User: The target is an SCP-2 sterol transfer family protein from Micromonospora, possibly just one domain of it.

Target sequence: MSASIEEFLGELADCPYLQRLARVDGTIRLDLTEDGQIHHWHITITSGTITVSRENRPADCILHGDKALLDAAARGERNLTTAWLTRNLVLEGRVELFRLLERLFPGPPAARNPRDLVPPPSGGQQ

Starting minibinder, 81 residues: MLDVFEKLLWLLKTEEEEEPEFGDEYAQLINALKNFIASKDKKGKKKSKKELKKILKKFEKDYESEIYYIIEAILFVINNV

Computed backbone of the complex, before any changes:
């Protein structure tokens, strides 16, 4: 479980192969705002392999949003699709690339149990 | 609002194409969402939201975890209109 987006991306880049991205080729740039500054991560996806840099370069899909939101998503605490739909994230270009990357984030879709985002019954300790 | 629903329909259509095994289920979900969007009054909206939620629960049970975030996003949107 990653504490931050940079840790999460690093873990993905360390994987020799990501089957869910097997049919994916393209680039994504994250422009994440923290304390009034924009931080860049440039992600290259090549048929199941991810590489990540801190360069501000063009990309097929560009995501704009708060770094705190992406950090929370890396912890499985936020749904990035909801954030996009409610304009808390802005996407440019090939939006389908972001969707495919999002499937790798933890939380219910990535956590082996889709019910992890359903609030646990806090009154019923097991 | 139209922008959000267009995004949702696009997402669901893309998933339908990527998961042909569940194509009928995705088609049901797309139709239910279209009915929700088309409803013009509070009563119709409430009724179609109820039907949509029922389909989403079946969908959640029958699908692998990788699309759960889309299901959750749909629920968020329809509960806030």
């Amino acid at each position: 479980m990653s504490a931050s987006i940079e840790e999460f991306l690093g873990e993905l880049a360390d994987c020799p192969y990501l089957q869910r991205l097997a049919r994916v080729d393209g680039t994504i740039r994250l422009d994440l705002t923290e304390d009034g500054q924009i931080h860049h991560w440039h992600i290259t996806i090549t048929s199941g392999t991810i590489t990540v840099s801190r360069e501000n370069r063009p990309a097929d899909c560009i995501l704009h949003g708060d770094k705190a939101l992406l950090d929370a998503a890396a912890r499985g605490e936020r749904n990035l699709t909801t954030a996009w739909l409610t304009r808390n994230l802005v996407l440019e270009g090939r939006v389908e690339l972001f969707r495919l990357l999002e499937r790798l984030f933890p939380g219910p879709p990535a956590a082996r149990n889709p019910r992890d985002l359903v609030p646990p019954p806090s009154g019923g300790q097991q | 609002m139209l922008d959000v629903f267009e995004k949702l329909l696009w997402l669901l259509k893309t998933e339908e194409e990527e998961e042909p095994e569940f194509g009928d289920e995705y088609a049901q979900l797309i139709n239910a969402l279209k009915n929700f969007i088309a409803s013009k009054d509070k009563k119709g909206k409430k009724k179609s939201k109820k039907e949509l939620k029922k389909i989403l629960k079946k969908f959640e049970k029958d699908y692998e975890s990788e699309i759960y975030y889309i299901i959750e996003a749909i629920l968020f949107v329809i509960n806030n209109v």

Where does the binder sit?

Advisor: Its first and fourth helices cover a largely helical target surface, including Thr81, Thr82, Trp84, Leu85, Arg99, Glu102 and Arg103, with loop residues such as Asn79 alongside. All structures and binding effects here are computed, not measured.

User: Each candidate is compared with the reference, the best design so far. Replacements are always in the binder, and the partners we name are the target's. Thr14 in helix 1 rests against Arg99, and Phe76 in helix 4 against Thr82 and Thr86. Does p.Thr14Glu with p.Phe76Thr weaken binding?

Advisor: Yes, it is predicted to. No reliable pose emerges, so the cause is unclear, and either replacement could be responsible.

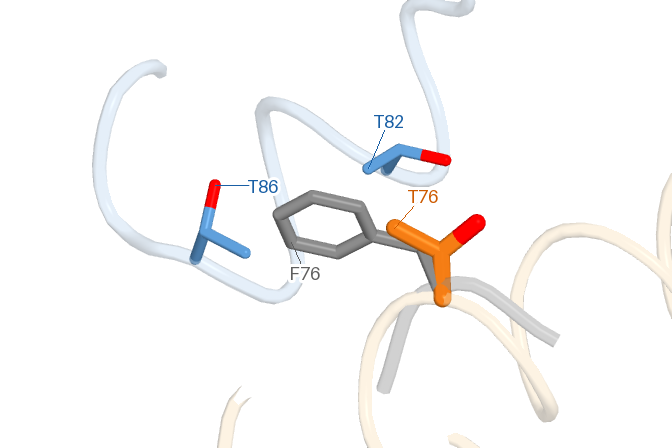
The replacement p.Phe76Thr, overlaid on the reference pose near target Thr82 and Thr86, with the old side chain gray, the new one orange and target residues blue. Each close-up shows one of several predicted models, with close polar atoms joined by dashes; some don't hold up in repeat predictions, and the text doesn't count them.

User: Leu11 in helix 1 touches Arg99, and Glu72 in helix 4 hydrogen-bonds to Asn79. Does p.Leu11Met with p.Glu72Asp do anything to binding at all?

Advisor: Not really, the prediction is neutral. Met11 reaches Thr81 and Trp84 as well as Arg99, and Asp72 keeps the hydrogen bond. Both probably preserve the chemistry that matters, but neither is kept.

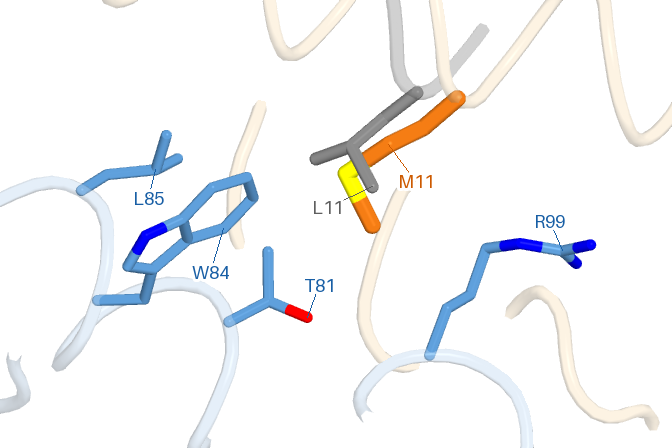
The replacement p.Leu11Met beside target Thr81, Trp84, Leu85 and Arg99.

User: Glu18 in helix 1 forms salt bridges with Arg99 and Arg103, while Ser65 in helix 4 has no lasting partner. Does p.Glu18Arg with p.Ser65Asn improve binding?

Advisor: No, it comes out roughly neutral, though the modelled pose is uncertain. That hints that Glu18's salt bridges are dispensable, without establishing it.

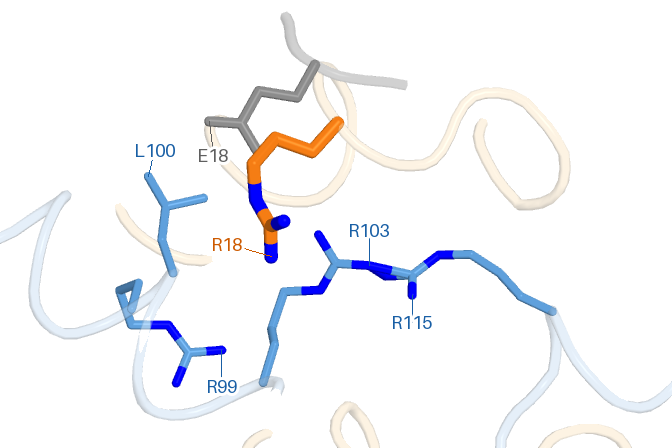
The replacement p.Glu18Arg near target Arg99, Arg103 and Arg115.

User: Leu11 lies against Arg99, and Glu66 in helix 4 pairs with Arg20. What happens if we go with p.Leu11Phe and p.Glu66Ile?

Advisor: Predicted binding gets weaker, with no trustworthy pose. Isoleucine cannot form the salt bridge, and a rigid ring may fit position 11 less easily than leucine or methionine.

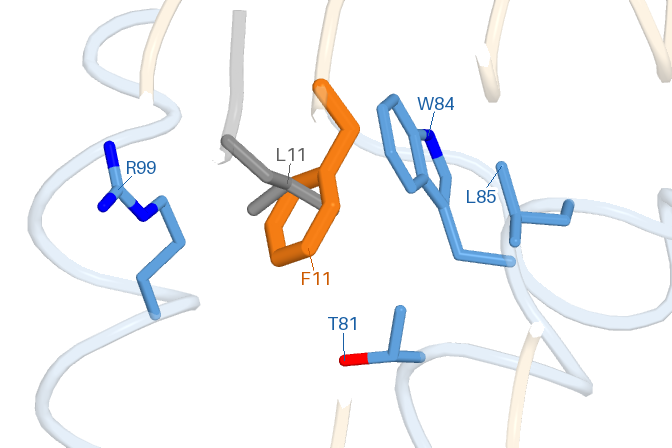
The replacement p.Leu11Phe among target Thr81, Trp84, Leu85 and Arg99.

User: In helix 1, Lys7 lies along Trp84 and Leu85, and Glu15 bridges to Arg99 and Arg103. Is p.Lys7Val with p.Glu15Gln likely to strengthen binding?

Advisor: No, it probably weakens it, and the model cannot place the binder securely. Valine lacks lysine's reach and glutamine lacks glutamate's charge, so either loss could matter.

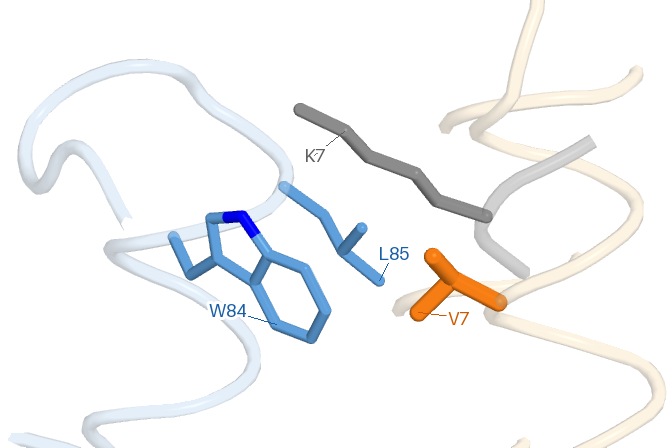
The replacement p.Lys7Val beside target Trp84 and Leu85.

User: Val4 in helix 1 touches Leu85. Tyr69 in helix 4 contacts Asn79 and Glu102, with a backbone hydrogen bond to Asn79. Does p.Val4Leu with p.Tyr69Trp weaken binding?

Advisor: Yes, according to the prediction, which leaves the pose unresolved. Tryptophan may be too bulky for this polar spot, although its effect cannot be separated from leucine's.

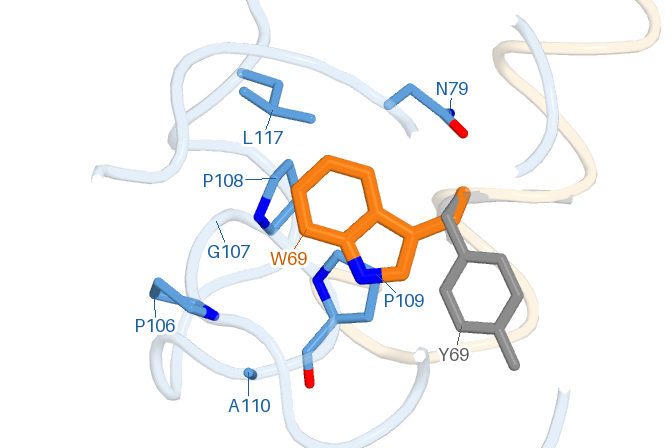
The replacement p.Tyr69Trp, overlaid on the reference pose near target Asn79, Pro106, Gly107 and Pro108.

User: Leu8 in helix 1 also meets Leu85, and Tyr69 sits against Asn79 and Glu102. Does p.Leu8Arg with p.Tyr69Leu do anything to binding?

Advisor: Yes, it is expected to weaken it. Without a dependable pose, I can only infer a mismatch: arginine brings charge to a hydrophobic contact, while leucine offers polar neighbors no side-chain hydrogen bond.

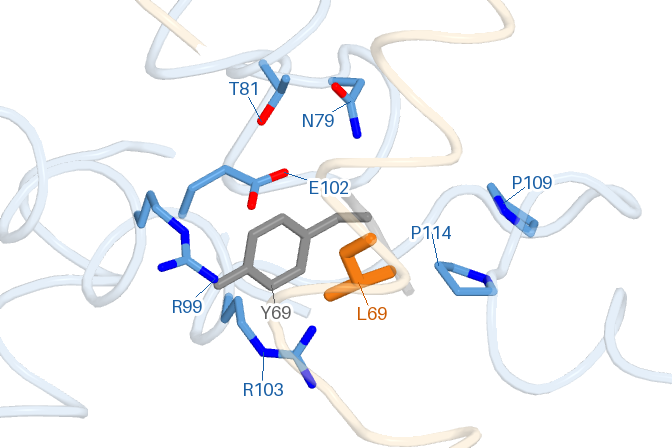
The replacement p.Tyr69Leu near target Asn79, Glu102 and Arg103.

User: Val4 contacts Leu85, and Ala73 in helix 4 nestles against Thr81 and Thr82. Does p.Val4Tyr with p.Ala73Phe improve binding?

Advisor: No, it makes predicted binding worse, and no convincing complex forms. Both put large rings where small side chains sat, so crowding is plausible at either position.

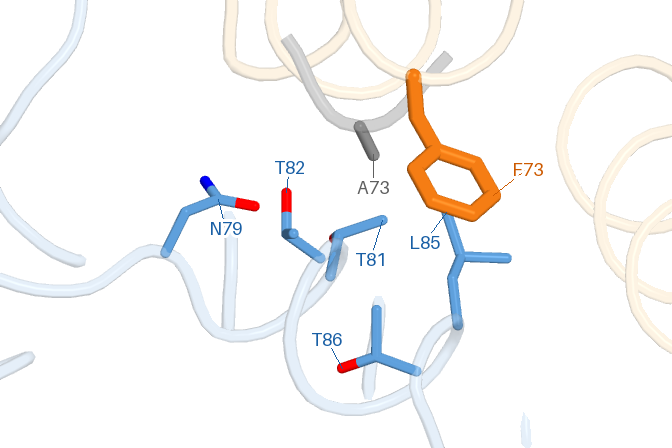
The replacement p.Ala73Phe beside target Asn79, Thr81, Thr82 and Leu85.

User: Glu72 hydrogen-bonds to Asn79, and Phe76 covers Thr82 and Thr86. What happens with p.Glu72Val and p.Phe76Tyr?

Advisor: Modelled binding gets weaker, and the binder's placement is doubtful. Valine cannot keep the hydrogen bond that glutamate and aspartate both make, though tyrosine may also contribute.

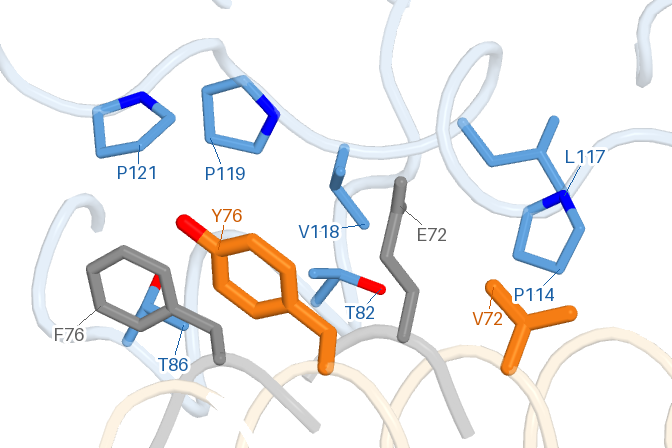
The replacements p.Phe76Tyr and p.Glu72Val, with target Thr82, Thr86, Pro114 and Leu117.

User: Ser65 has no regular contact, and Tyr69 meets Asn79 and Glu102. Is p.Ser65Lys with p.Tyr69Gln likely to strengthen binding?

Advisor: No, it is probably neutral in the model. The pose shifts, Lys65 reaches Pro106 and Asn113, and Gln69 keeps the backbone bond to Asn79 and the Glu102 contact. Meanwhile, binder Lys7 nears the like-charged target Arg87, and binder Tyr68 loses target Leu117. Gains and losses may cancel, but position 69 apparently needs no ring.

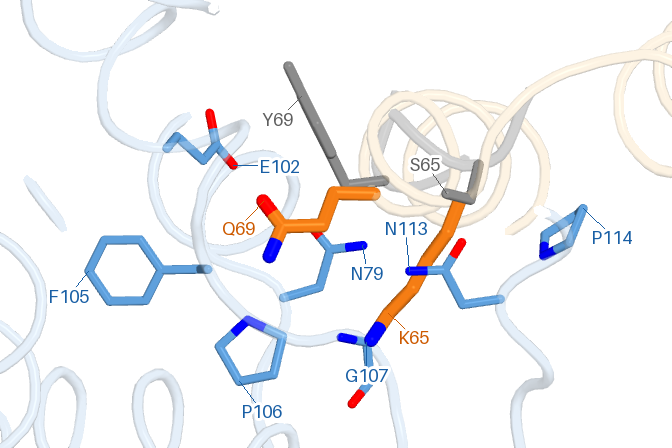
The replacements p.Tyr69Gln and p.Ser65Lys near target Asn79, Glu102, Pro106 and Asn113.

User: Leu11 touches Arg99, while Ile70 in helix 4 has no consistent partner. Does p.Leu11Arg with p.Ile70Trp weaken binding?

Advisor: Yes, that is the prediction, with no well-defined pose. Arg11 might repel the target's Arg99, or tryptophan might disturb the binder's own packing.

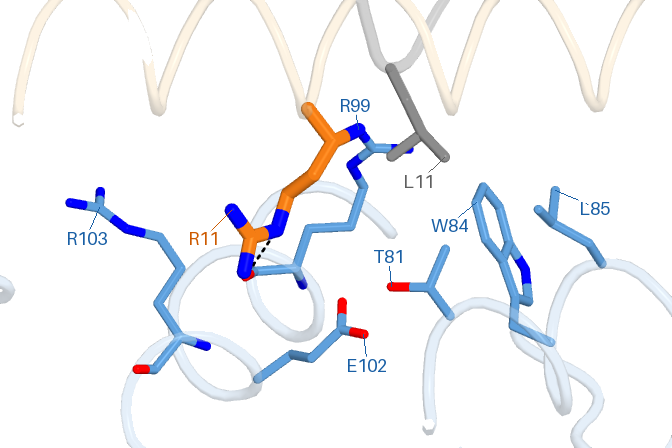
The replacement p.Leu11Arg near target Trp84, Arg99 and Arg103.

User: Lys7 rests on Trp84 and Leu85, and Leu11 on Arg99. Does p.Lys7Leu with p.Leu11Thr do anything to binding?

Advisor: Yes, computed binding weakens, and the arrangement is uncertain. Both side chains get shorter and may cover the target less well. Threonine also suits a helix less than leucine does.

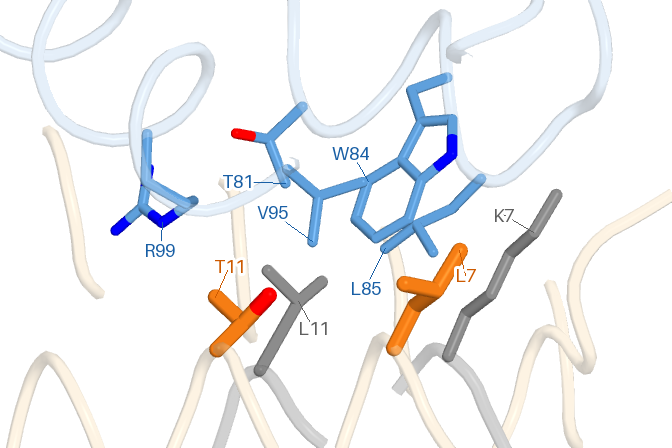
The replacements p.Lys7Leu and p.Leu11Thr beside target Trp84, Leu85 and Arg99.

User: Val4 meets Leu85, and Trp10 in helix 1 spans Val95, Glu96 and Arg99. Does p.Val4Leu with p.Trp10Tyr improve binding?

Advisor: No, the predicted effect is roughly neutral. In a shifted pose, Leu4 still touches Leu85, while Tyr10 keeps Val95 and hydrogen-bonds to Glu96, perhaps offsetting its lost Arg99 contact. Leucine being tolerated here points toward p.Tyr69Trp as the problem in their earlier pairing.

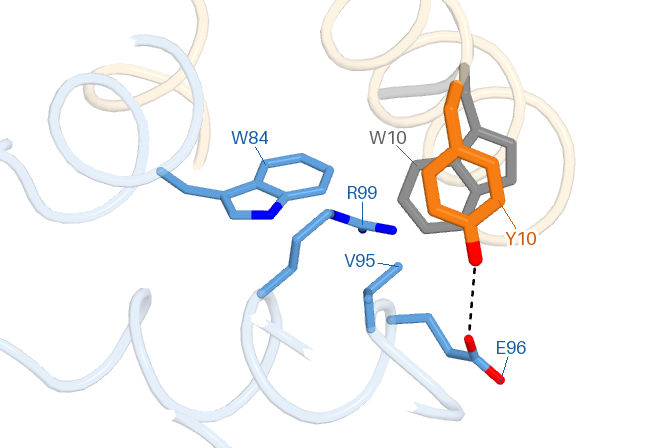
The replacement p.Trp10Tyr near target Trp84, Val95, Glu96 and Arg99.

User: Lys7 contacts Trp84 and Leu85, and Leu8 shares Leu85. What happens with p.Lys7Leu and p.Leu8Val?

Advisor: Binding is predicted to weaken, without a credible pose. Every candidate so far that replaces Lys7 or Leu8 fares worse, suggesting that their reach matters, although neither is changed alone.

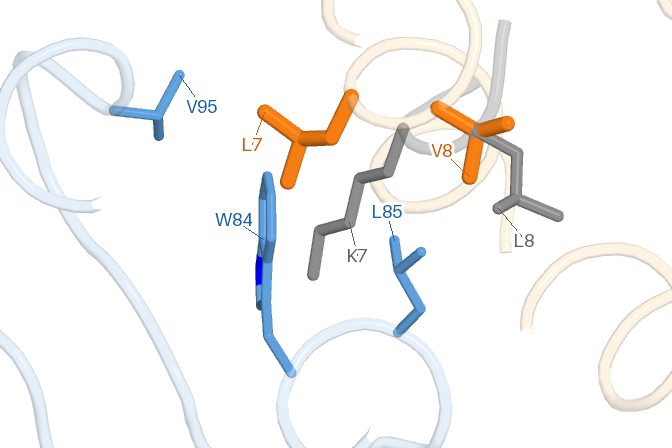
The replacements p.Lys7Leu and p.Leu8Val near target Trp84, Leu85 and Val95.

User: Asp3 in helix 1 only grazes Arg87. Is p.Asp3Phe likely to strengthen binding?

Advisor: No, it probably weakens it, and the model settles on no clear pose. So faint a contact hardly explains this. The negative charge may help near the target's Arg87, or stabilize the start of the binder's helix.

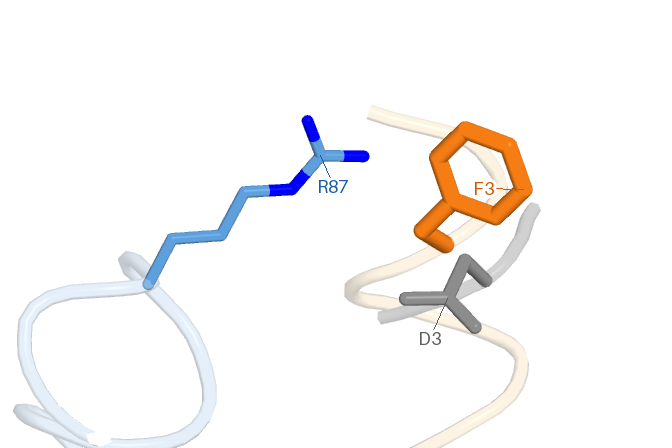
The replacement p.Asp3Phe beside target Arg87.

User: Tyr69 lies against Asn79 and Glu102, while the binder's Asn80 in helix 4 makes no steady contact. Does p.Tyr69Lys with p.Asn80Met weaken binding?

Advisor: No, it is predicted to strengthen it, and this candidate becomes the reference. The pose shifts, and Lys69 keeps the backbone bond to Asn79, forms a salt bridge with Glu102, and hydrogen-bonds to the backbones of Glu102 and Phe105. Met80 has no stable partner. The likely explanation is that lysine's amine satisfies a cluster of oxygens as tryptophan, leucine and glutamine cannot, though lysine is not tested alone.

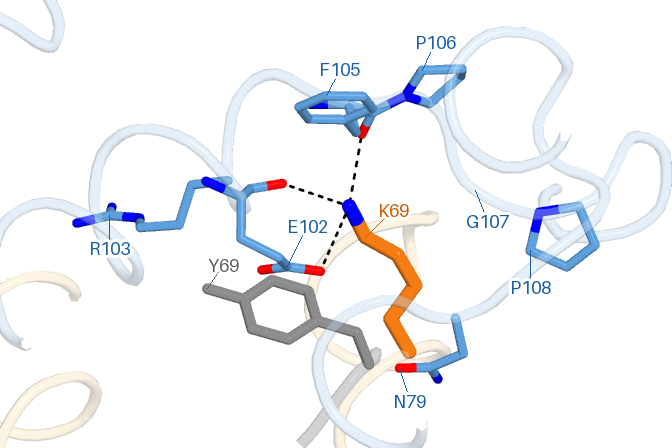
The replacement p.Tyr69Lys among target Asn79, Glu102, Phe105 and Gly107.

User: In this reference, Val4 still touches Leu85. Does p.Val4Ala do anything to binding?

Advisor: Yes, it strengthens predicted binding and is carried forward. Ala4 keeps the Leu85 contact, and binder Glu60 now meets target Pro114. Alanine favors helices and may let this one settle more comfortably, but the contacts give no firm explanation.

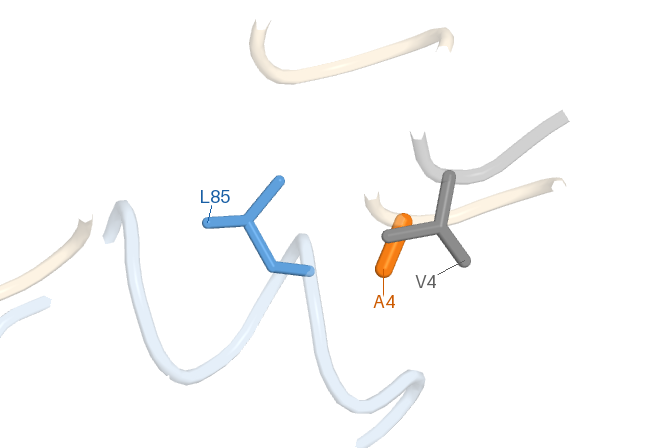
The replacement p.Val4Ala beside target Leu85.

User: Leu56 in helix 3 has no persistent target contact, and Phe76 rests on Thr82 and Thr86. Does p.Leu56Ala with p.Phe76Asn improve binding?

Advisor: Yes, the predicted gain is large, and both replacements are kept. Asn76 sits against Thr82 and hydrogen-bonds to it, while binder Met80 now touches target Thr86. Binder Glu60 and Tyr68 lose target Pro114, and Tyr68 also loses Leu117.

Asparagine may have the right length and geometry for Thr82. Polarity alone seems insufficient, since the candidates with threonine or tyrosine here fare worse, albeit in other pairings. Ala56 stays off the interface, but an indirect contribution remains possible.

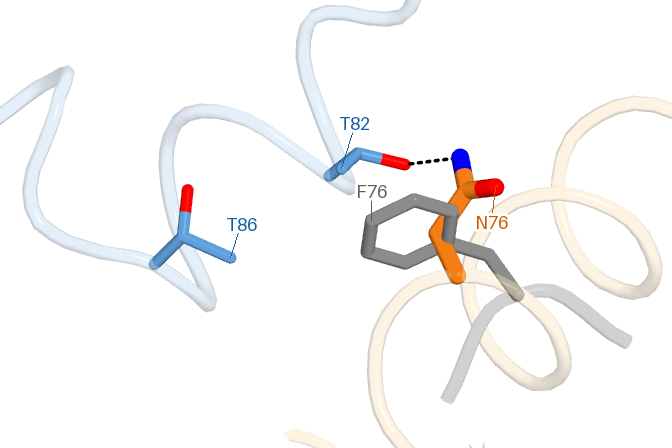
The replacement p.Phe76Asn beside target Thr82 and Thr86.

User: Which design is best overall?

Advisor: That last candidate, which carries p.Val4Ala, p.Leu56Ala, p.Tyr69Lys, p.Phe76Asn and p.Asn80Met. It is predicted to bind far better than the start, with a confidently modelled interface.

Final sequence: MLDAFEKLLWLLKTEEEEEPEFGDEYAQLINALKNFIASKDKKGKKKSKKELKKIAKKFEKDYESEIYKIIEAILNVINMV

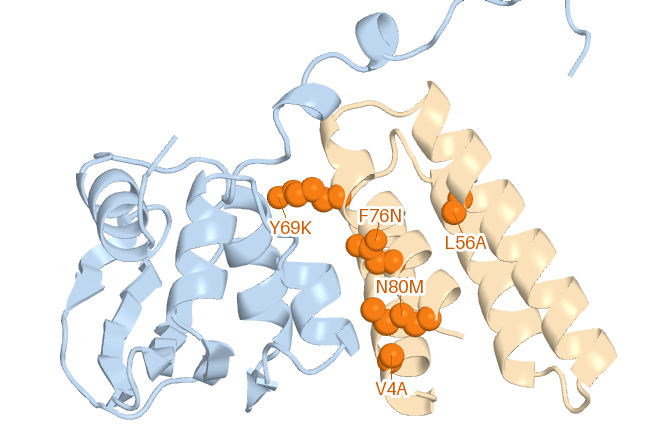
The whole final complex, with the target pale blue, the binder pale orange and side chains that differ from the start as orange spheres.

User: So what does this target want from a binder?

Advisor: In helix 1, the predictions favor a small Ala4, a long Lys7 and a hydrophobic Leu8 around the target's Trp84 and Leu85. They favor an aromatic residue at binder position 10, toward target Val95 and Glu96, and leucine or methionine at 11, against target Arg99. Acidic binder residues complement the target's arginines: in the final model, Asp3 pairs with Arg87, Glu15 with Arg99, Glu19 with Arg103, and Glu66 with Arg20 and Arg103.

In helix 4, they favor well-matched polar groups: Lys69 for the target's Glu102 and nearby backbone, glutamate or aspartate at 72 for Asn79, and Asn76 for Thr82. A small Ala73 fits against target Thr81 and Thr82, and Met80 covers Thr86.

They disfavor large rings at binder positions 4, 11 and 73, shorter side chains at 7, 8 and 11, arginine at 8 or 11, tryptophan or leucine at 69, and hydrophobic replacements for the acids at 3, 66 and 72. Apart from position 3, those warnings come from paired replacements, so each is tentative.